Side-chain swaps in a nanobody against Galdieria dynein light chain

Target, dynein light chain from Galdieria: MTSRVKLETSETSSEPKVVLKSSDMEQSKLEQTFQIAKEAISRFKVEKDVAAFIKKELDKNFGEYWHCVVGKSFGSYVTHVSGAFAYFYVDQLAVMVFKA

Starting binder, a 122-residue nanobody: QVQLQESGGGLVQPGGSLRLSCSASGSSVKLNAMGWYRQALGKQRELVANIITNGLSRYIDSVKGRFTISRDNAKNMVYLQMNSLKPEDTAVYFCNADSMESGGHPKPVDYWGQGTQVTVSS

A model of the two together, with the target as the first chain:
Amino acid sequence: MTSRVKLETSETSSEPKVVLKSSDMEQSKLEQTFQIAKEAISRFKVEKDVAAFIKKELDKNFGEYWHCVVGKSFGSYVTHVSGAFAYFYVDQLAVMVFKA
Amino acid sequence: QVQLQESGGGLVQPGGSLRLSCSASGSSVKLNAMGWYRQALGKQRELVANIITNGLSRYIDSVKGRFTISRDNAKNMVYLQMNSLKPEDTAVYFCNADSMESGGHPKPVDYWGQGTQVTVSS
């Protein structure tokens, strides 16, 4: 449906820049996480809504219980399930996800 | 203080290959993310690929399947194997590194090399 609705103007942007900072996830899961985050940021402007979307998609795809923090700048220190942590940027927006 | 030094740039024909190397020296600061950026004439610097200490990596779409990033943690080296080179890959390639604590705490210090020219000419 929405993919068939032609926007009047094509967006002129390059793809969002994803910069990986830290993770212990398997590469394929990490790549899926990047795609989920890019979709969230394209659909939602409020950081809380972005985080909610990412968390819900991770729960659905990889099992409960994921947590997600989204913002330009934040400190964090968390304990997480082994193999279930990622911290990365999408453009200037920091995204941290983990399972606990 | 970390110092980054690139090597391996040069002139190559389309379809050719180059391997870039970057060594990090100086400080005992633990490096976390390392990577390669490029800047073509008249364009903004763009990420090409980056890699963290455990080998997890990410690439921009235009180089996936052609470029491979790798690192040697013992030698503080990062490499970019560039295969199937195209004229649009022509740019100055910069090595980048940062320091970051485990658990997602970034430090605000990035280090940059001076760049190495890659020219893909038909």
């Amino acid at each position: 449906m929405t993919s068939r609705v032609k926007l009047e103007t094509s967006e002129t942007s390059s793809e969002p820049k994803v910069v990986l900072k830290s993770s212990d996830m398997e590469q394929s899961k990490l790549e899926q996480t990047f795609q989920i985050a890019k979709e969230a940021i394209s659909r939602f402007k409020v950081e809380k809504d972005v985080a909610a979307f990412i968390k819900k998609e991770l729960d659905k795809n990889f099992g409960e219980y994921w947590h997600c923090v989204v913002g330009k700048s934040f400190g964090s220190y968390v304990t997480h399930v082994s193999g279930a942590f990622a911290y990365f940027y999408v453009d200037q927006l920091a995204v941290m996800v983990f399972k606990a | 203080q970390v110092q980054l030094q690139e090597s391996g740039g040069g002139l190559v024909q389309p379809g050719g290959s180059l391997r870039l190397s970057c060594s990090a020296s100086g400080s005992s600061v633990k490096l976390n993310a390392m990577g390669w950026y490029r800047q073509a004439l008249g364009k903004q610097r763009e990420l090409v690929a980056n890699i963290i200490t455990n080998g997890l990596s990410r690439y921009i779409d235009s180089v996936k399947g052609r470029f491979t990033i790798s690192r040697d943690n013992a030698k503080n080296m990062v490499y970019l194997q560039m295969n199937s080179l195209k004229p649009e890959d022509t740019a100055v390639y910069f090595c980048n590194a940062d320091s970051m604590e485990s658990g997602g705490h970034p430090k605000p210090v990035d280090y940059w090399g001076q760049g190495t020219q890659v020219t893909v000419s038909s």

The site centred on the target's V18–S23 strand, its flanking loops and the helix bearing Q27, L30, F34 and K38. The binder's CDR2 lay against strand and helix, while CDR3 reached K21 and Y87. Numbering is sequential along each chain rather than by an antibody scheme.

All structures here were predicted, and every binding outcome was computed from them, not measured. Each step altered the parent sequence, meaning the best design up to that point.

Step 1. N54R and G104T were made together. In CDR2, N54 hydrogen-bonded to the backbone of target S23, while G104 in CDR3 had no steady contact. The pair rendered the binder far less potent in the prediction. No reliable pose emerged. Arginine may have been too long to keep the backbone bond, but the two swaps could not be separated.

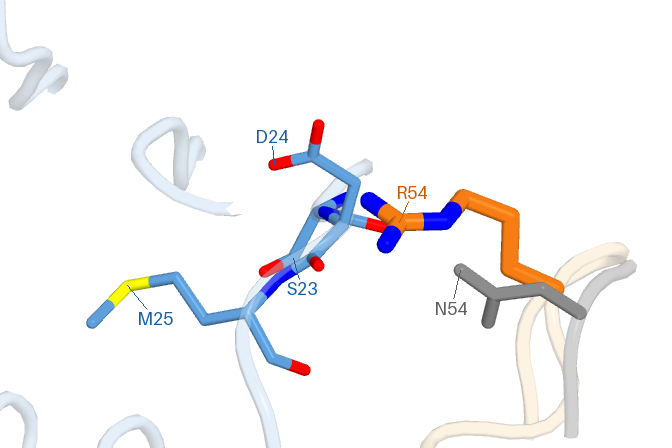
N54R overlaid on the parent's pose by target S23, D24 and M25, with the old side chain gray, the new one orange and target residues blue. Throughout, dashed lines are the polar contacts of just the one model drawn; the text goes by what most predictions agree on, which may be fewer bonds.

Step 2. N50Y replaced a CDR2 asparagine that hydrogen-bonded to the backbone of target L20. With this swap, predicted association deteriorated sharply. The binder could not be placed with confidence, perhaps because a large ring could not stand in for a small amide against the strand.

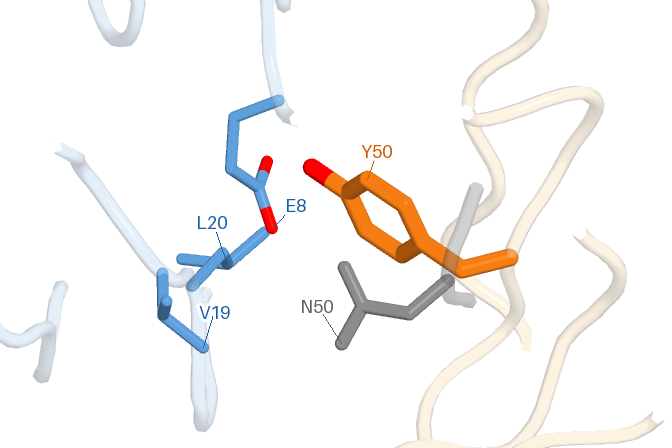
N50Y with target E8, V19 and L20.

Step 3. L56G removed a CDR2 side chain that rested against target S23, D24, Q27 and L30. The variant was predicted to perform far worse than the parent sequence. Its pose was uncertain. Glycine probably left a gap between strand and helix and loosened the binder's loop.

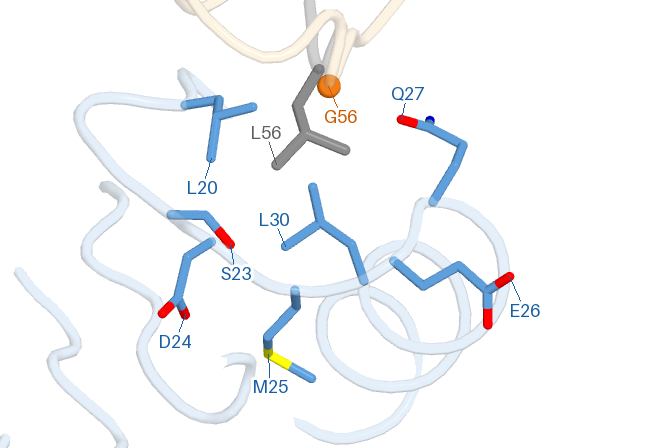
L56G with target L20, S23 through Q27, and L30.

Step 4. N50D put a carboxylate in place of the amide bonded to the backbone of target L20. It left the binder much less potent in the model, with no dependable pose. Aspartate matches asparagine in size, but its side chain cannot donate a hydrogen bond and is costly to bury, so shape alone seemed insufficient.

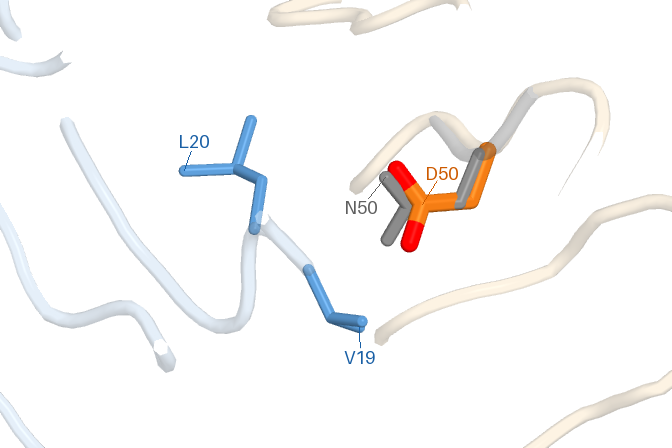
N50D overlaid on the parent's pose by target V19 and L20.

Step 5. R58F changed a CDR2 arginine that lay on target V18 and F34, close to the like charge of K38. Modelled association improved, and the variant became the parent sequence. F58 kept both nonpolar contacts without the charge. A ring likely suited this hydrophobic patch while relieving repulsion from K38.

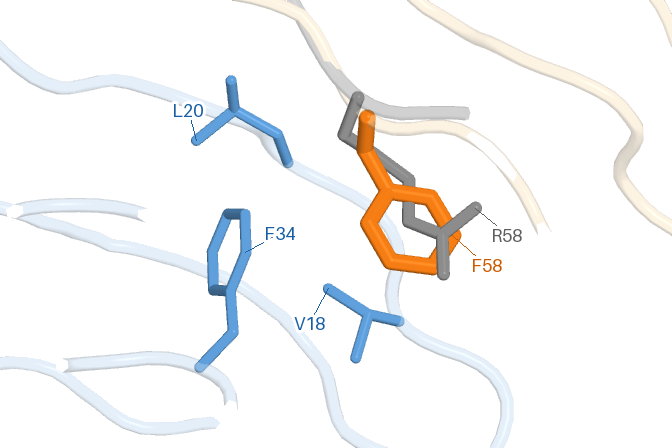
R58F with target V18, L20 and F34.

Step 6. I52M and F58V, both in CDR2, were combined. I52 sat against target L20, K21 and S22, and F58 covered V18 and F34. In the prediction, the variant fared far worse than the parent and had no trustworthy pose. Flexible methionine may have fitted the strand poorly, or valine may have fallen short of the patch; neither was tested alone.

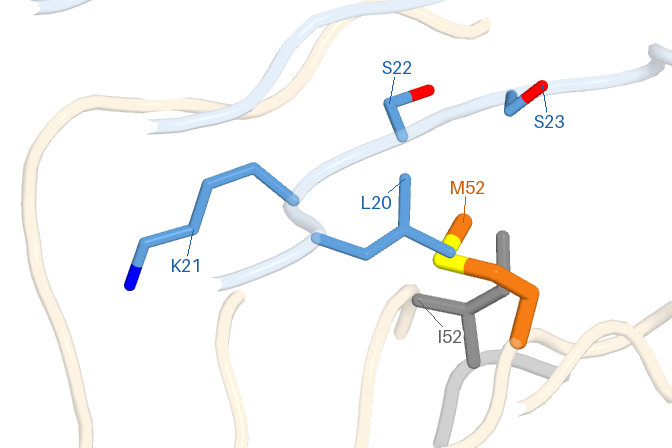
I52M with target L20, K21, S22 and S23.

Step 7. K107E reversed the charge of a CDR3 residue with no steady target contact. The binder came out neither more nor less potent by prediction, and the parent was retained. E107 also formed no lasting contact, so the charge was probably too remote to matter.

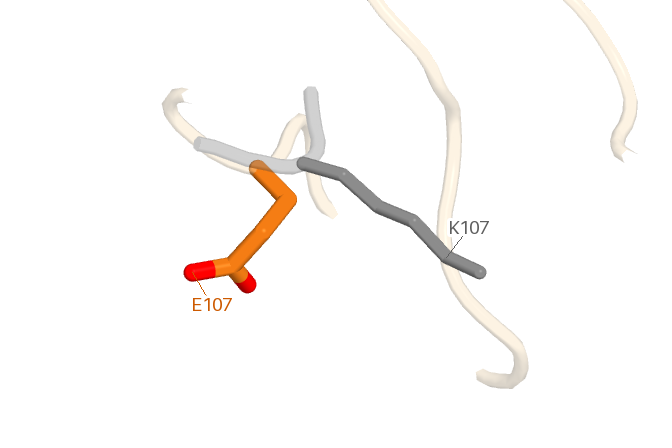
K107E, with no target residue near enough to draw.

Step 8. S57A and F58Y were made together in CDR2. S57 hydrogen-bonded through its backbone to target Q27, and F58 lay on V18 and F34. Computed association improved, and both swaps were carried forward. A57 kept the backbone bond. Y58 kept the ring contacts and added hydrogen bonds to target E15 and K38, while framework L47 of the binder picked up target K17. The hydroxyl, reaching charged groups at the rim of the patch, offered a plausible explanation, though its effect was not isolated.

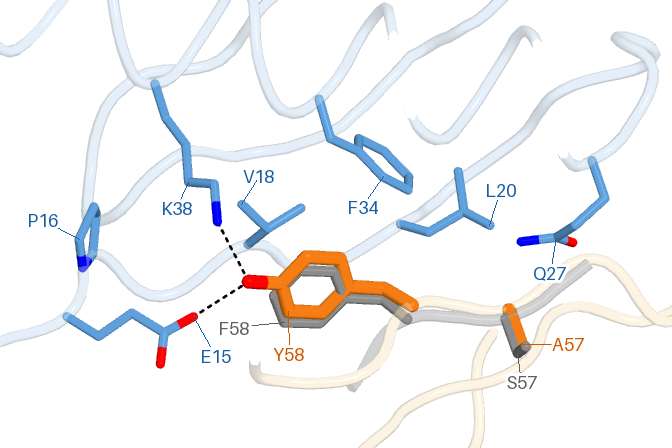
S57A and F58Y with target E15, P16, V18, L20, Q27, F34 and K38.

Step 9. N50D was paired with L56P. N50 now touched target V19 and L20 besides bonding to the L20 backbone, and L56 met S23, D24, Q27 and L30. The variant was predicted to perform far below the parent, and no pose was convincing. Proline could have distorted the loop, but N50D had already been damaging alone, so little was learned about L56P.

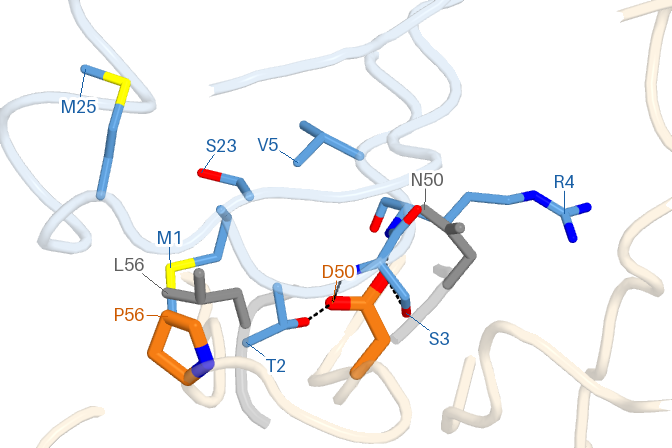
N50D and L56P with target M1 through V5, S23 and M25.

Step 10. G55R added a long, charged side chain at a CDR2 position that only grazed target Q27. This rendered the binder far less potent in the model and left its placement uncertain. The contacts did not explain the loss. Glycine may have allowed a turn that other residues adopt poorly.

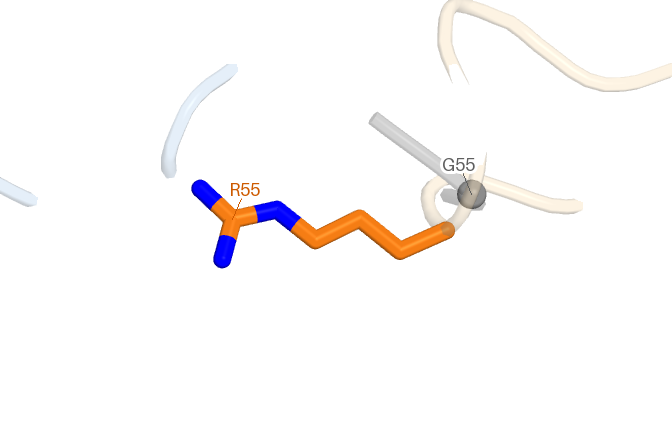
G55R overlaid on the parent's pose, with no target residue near enough to draw.

Step 11. I52Y enlarged the residue lying along target L20 to S23. Predicted association deteriorated greatly, with no reliable pose. The space against the strand was probably too tight for tyrosine.

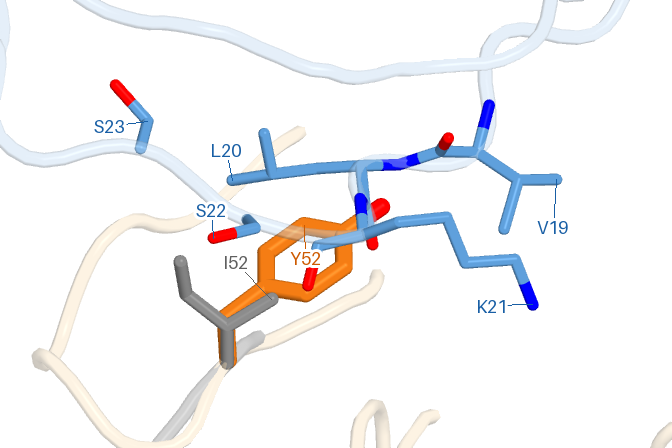
I52Y overlaid on the parent's pose by target V19 through S23.

Step 12. N50E changed the asparagine that touched target V19 and bonded to the L20 backbone. The variant was computed to perform far worse than the parent and could not be docked confidently. Like aspartate, glutamate would bring a charge without a donor, here with extra length as well.

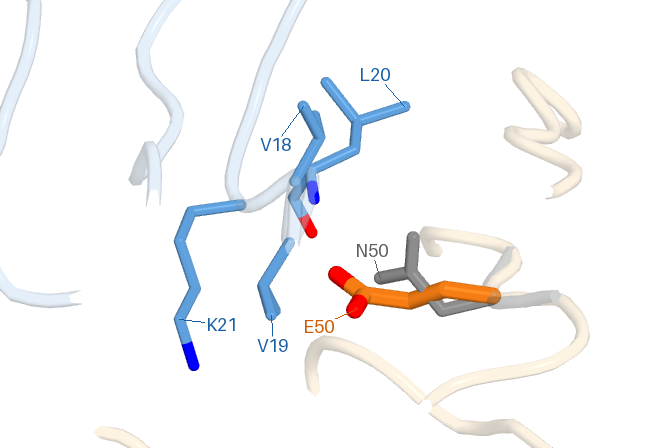
N50E overlaid on the parent's pose by target V18 through K21.

Step 13. I52T and L56V shortened two side chains, the first lying along target L20 to S23 and the second spanning S23, D24, Q27 and L30. Together they made the binder much less potent by prediction. No pose was credible. Lost nonpolar packing was a likely cause, though each swap's share remained unknown.

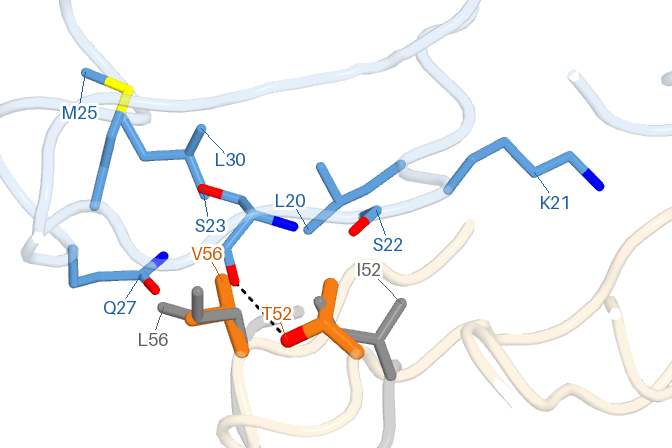
I52T and L56V with target L20 through S23, M25, Q27 and L30.

Step 14. A57Y placed a ring on the residue whose backbone bonded to target Q27. Association improved in the model, and this became the parent sequence. Y57 kept the bond and also lay against Q27. Because the bond used the main chain, the side chain was apparently free to cover more of the helix.

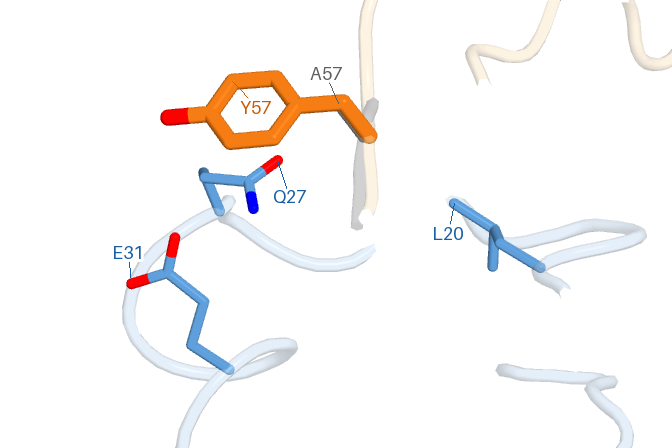
A57Y with target L20, Q27 and E31.

Step 15. Y57A was combined with P108S. Y57 bonded to and rested on target Q27, while P108 in CDR3 had no steady contact. The variant's predicted performance was far worse than the parent's. A57 kept only the backbone bond, S108 brushed target K21, and binder N50 lost its packing on L20. Undoing step 14 probably cost something, and removing the proline may also have loosened CDR3.

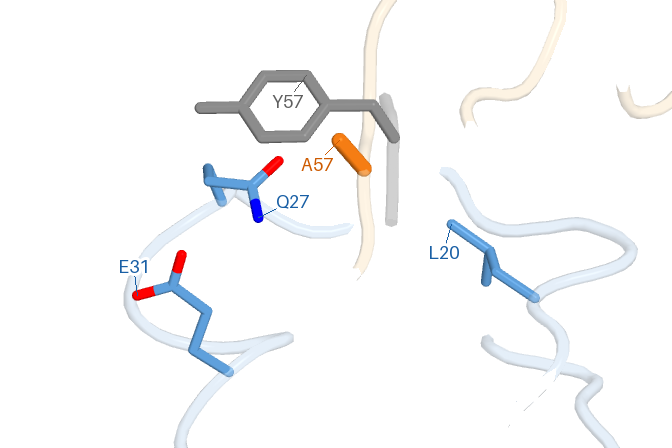
Y57A with target L20, Q27 and E31.

Step 16. N50R put a long, positive side chain where asparagine bonded to and packed against target L20. It rendered the binder far less potent in the prediction. The binder took a different pose, in which R50 formed a salt bridge with target E57, touched K60 and hydrogen-bonded to N61. Arginine presumably could not fit against the original strand, and the new contacts did not compensate.

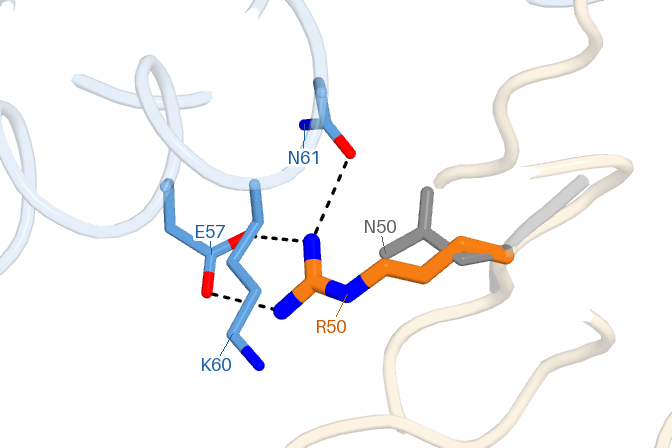
N50R with target E57, K60 and N61, the parent overlaid on the variant's pose.

Step 17. N54S shortened the side chain bonded to the backbone of target S23. Modelled association deteriorated, though less steeply than in step 1. S54 made only faint contact with S23, suggesting that serine was too short to keep the hydrogen bond.

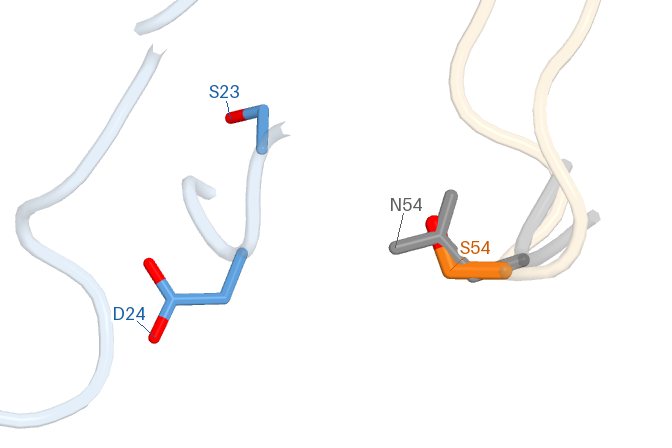
N54S with target S23 and D24.

The best design was that of step 14, which differed from the start by S57Y and R58Y. It was predicted to bind far better than the starting nanobody, with a confidently modelled interface.

Final binder: QVQLQESGGGLVQPGGSLRLSCSASGSSVKLNAMGWYRQALGKQRELVANIITNGLYYYIDSVKGRFTISRDNAKNMVYLQMNSLKPEDTAVYFCNADSMESGGHPKPVDYWGQGTQVTVSS

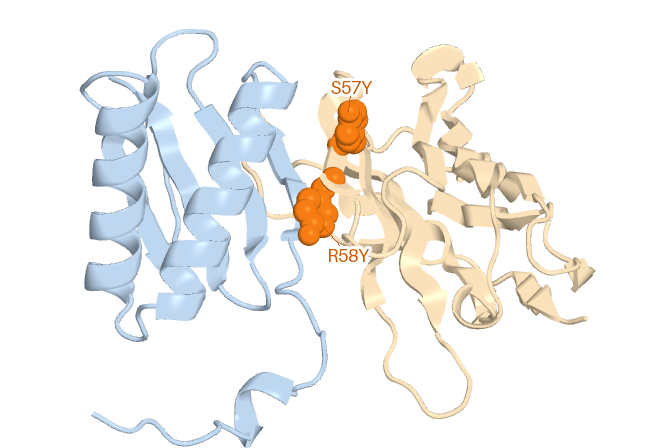
The final complex, with the target pale blue, the binder pale orange and side chains that differ from the start as orange spheres.

Against this target, the predictions favored a binder that met the strand's backbone with neutral amides: binder N32, N50 and N54 bonded to target K21, L20 and S23, respectively. They favored aliphatic side chains at I52, along the strand, and L56, between strand and helix, with glycine kept at 55. The gains came beside the helix, where Y57 covered target Q27 and Y58 covered V18 and F34 while bonding to E15 and K38. The final model also held salt bridges from binder D98 to target K21 and E46 to K17, and contacts from binder H105 and P106 to target Y77 and Y87, none tested by a swap.

The predictions disfavored charge or bulk at binder position 50, a large ring at 52, serine at 54, arginine at 55, loss of the side chain at 56 and a positive charge at 58, next to the target's K38.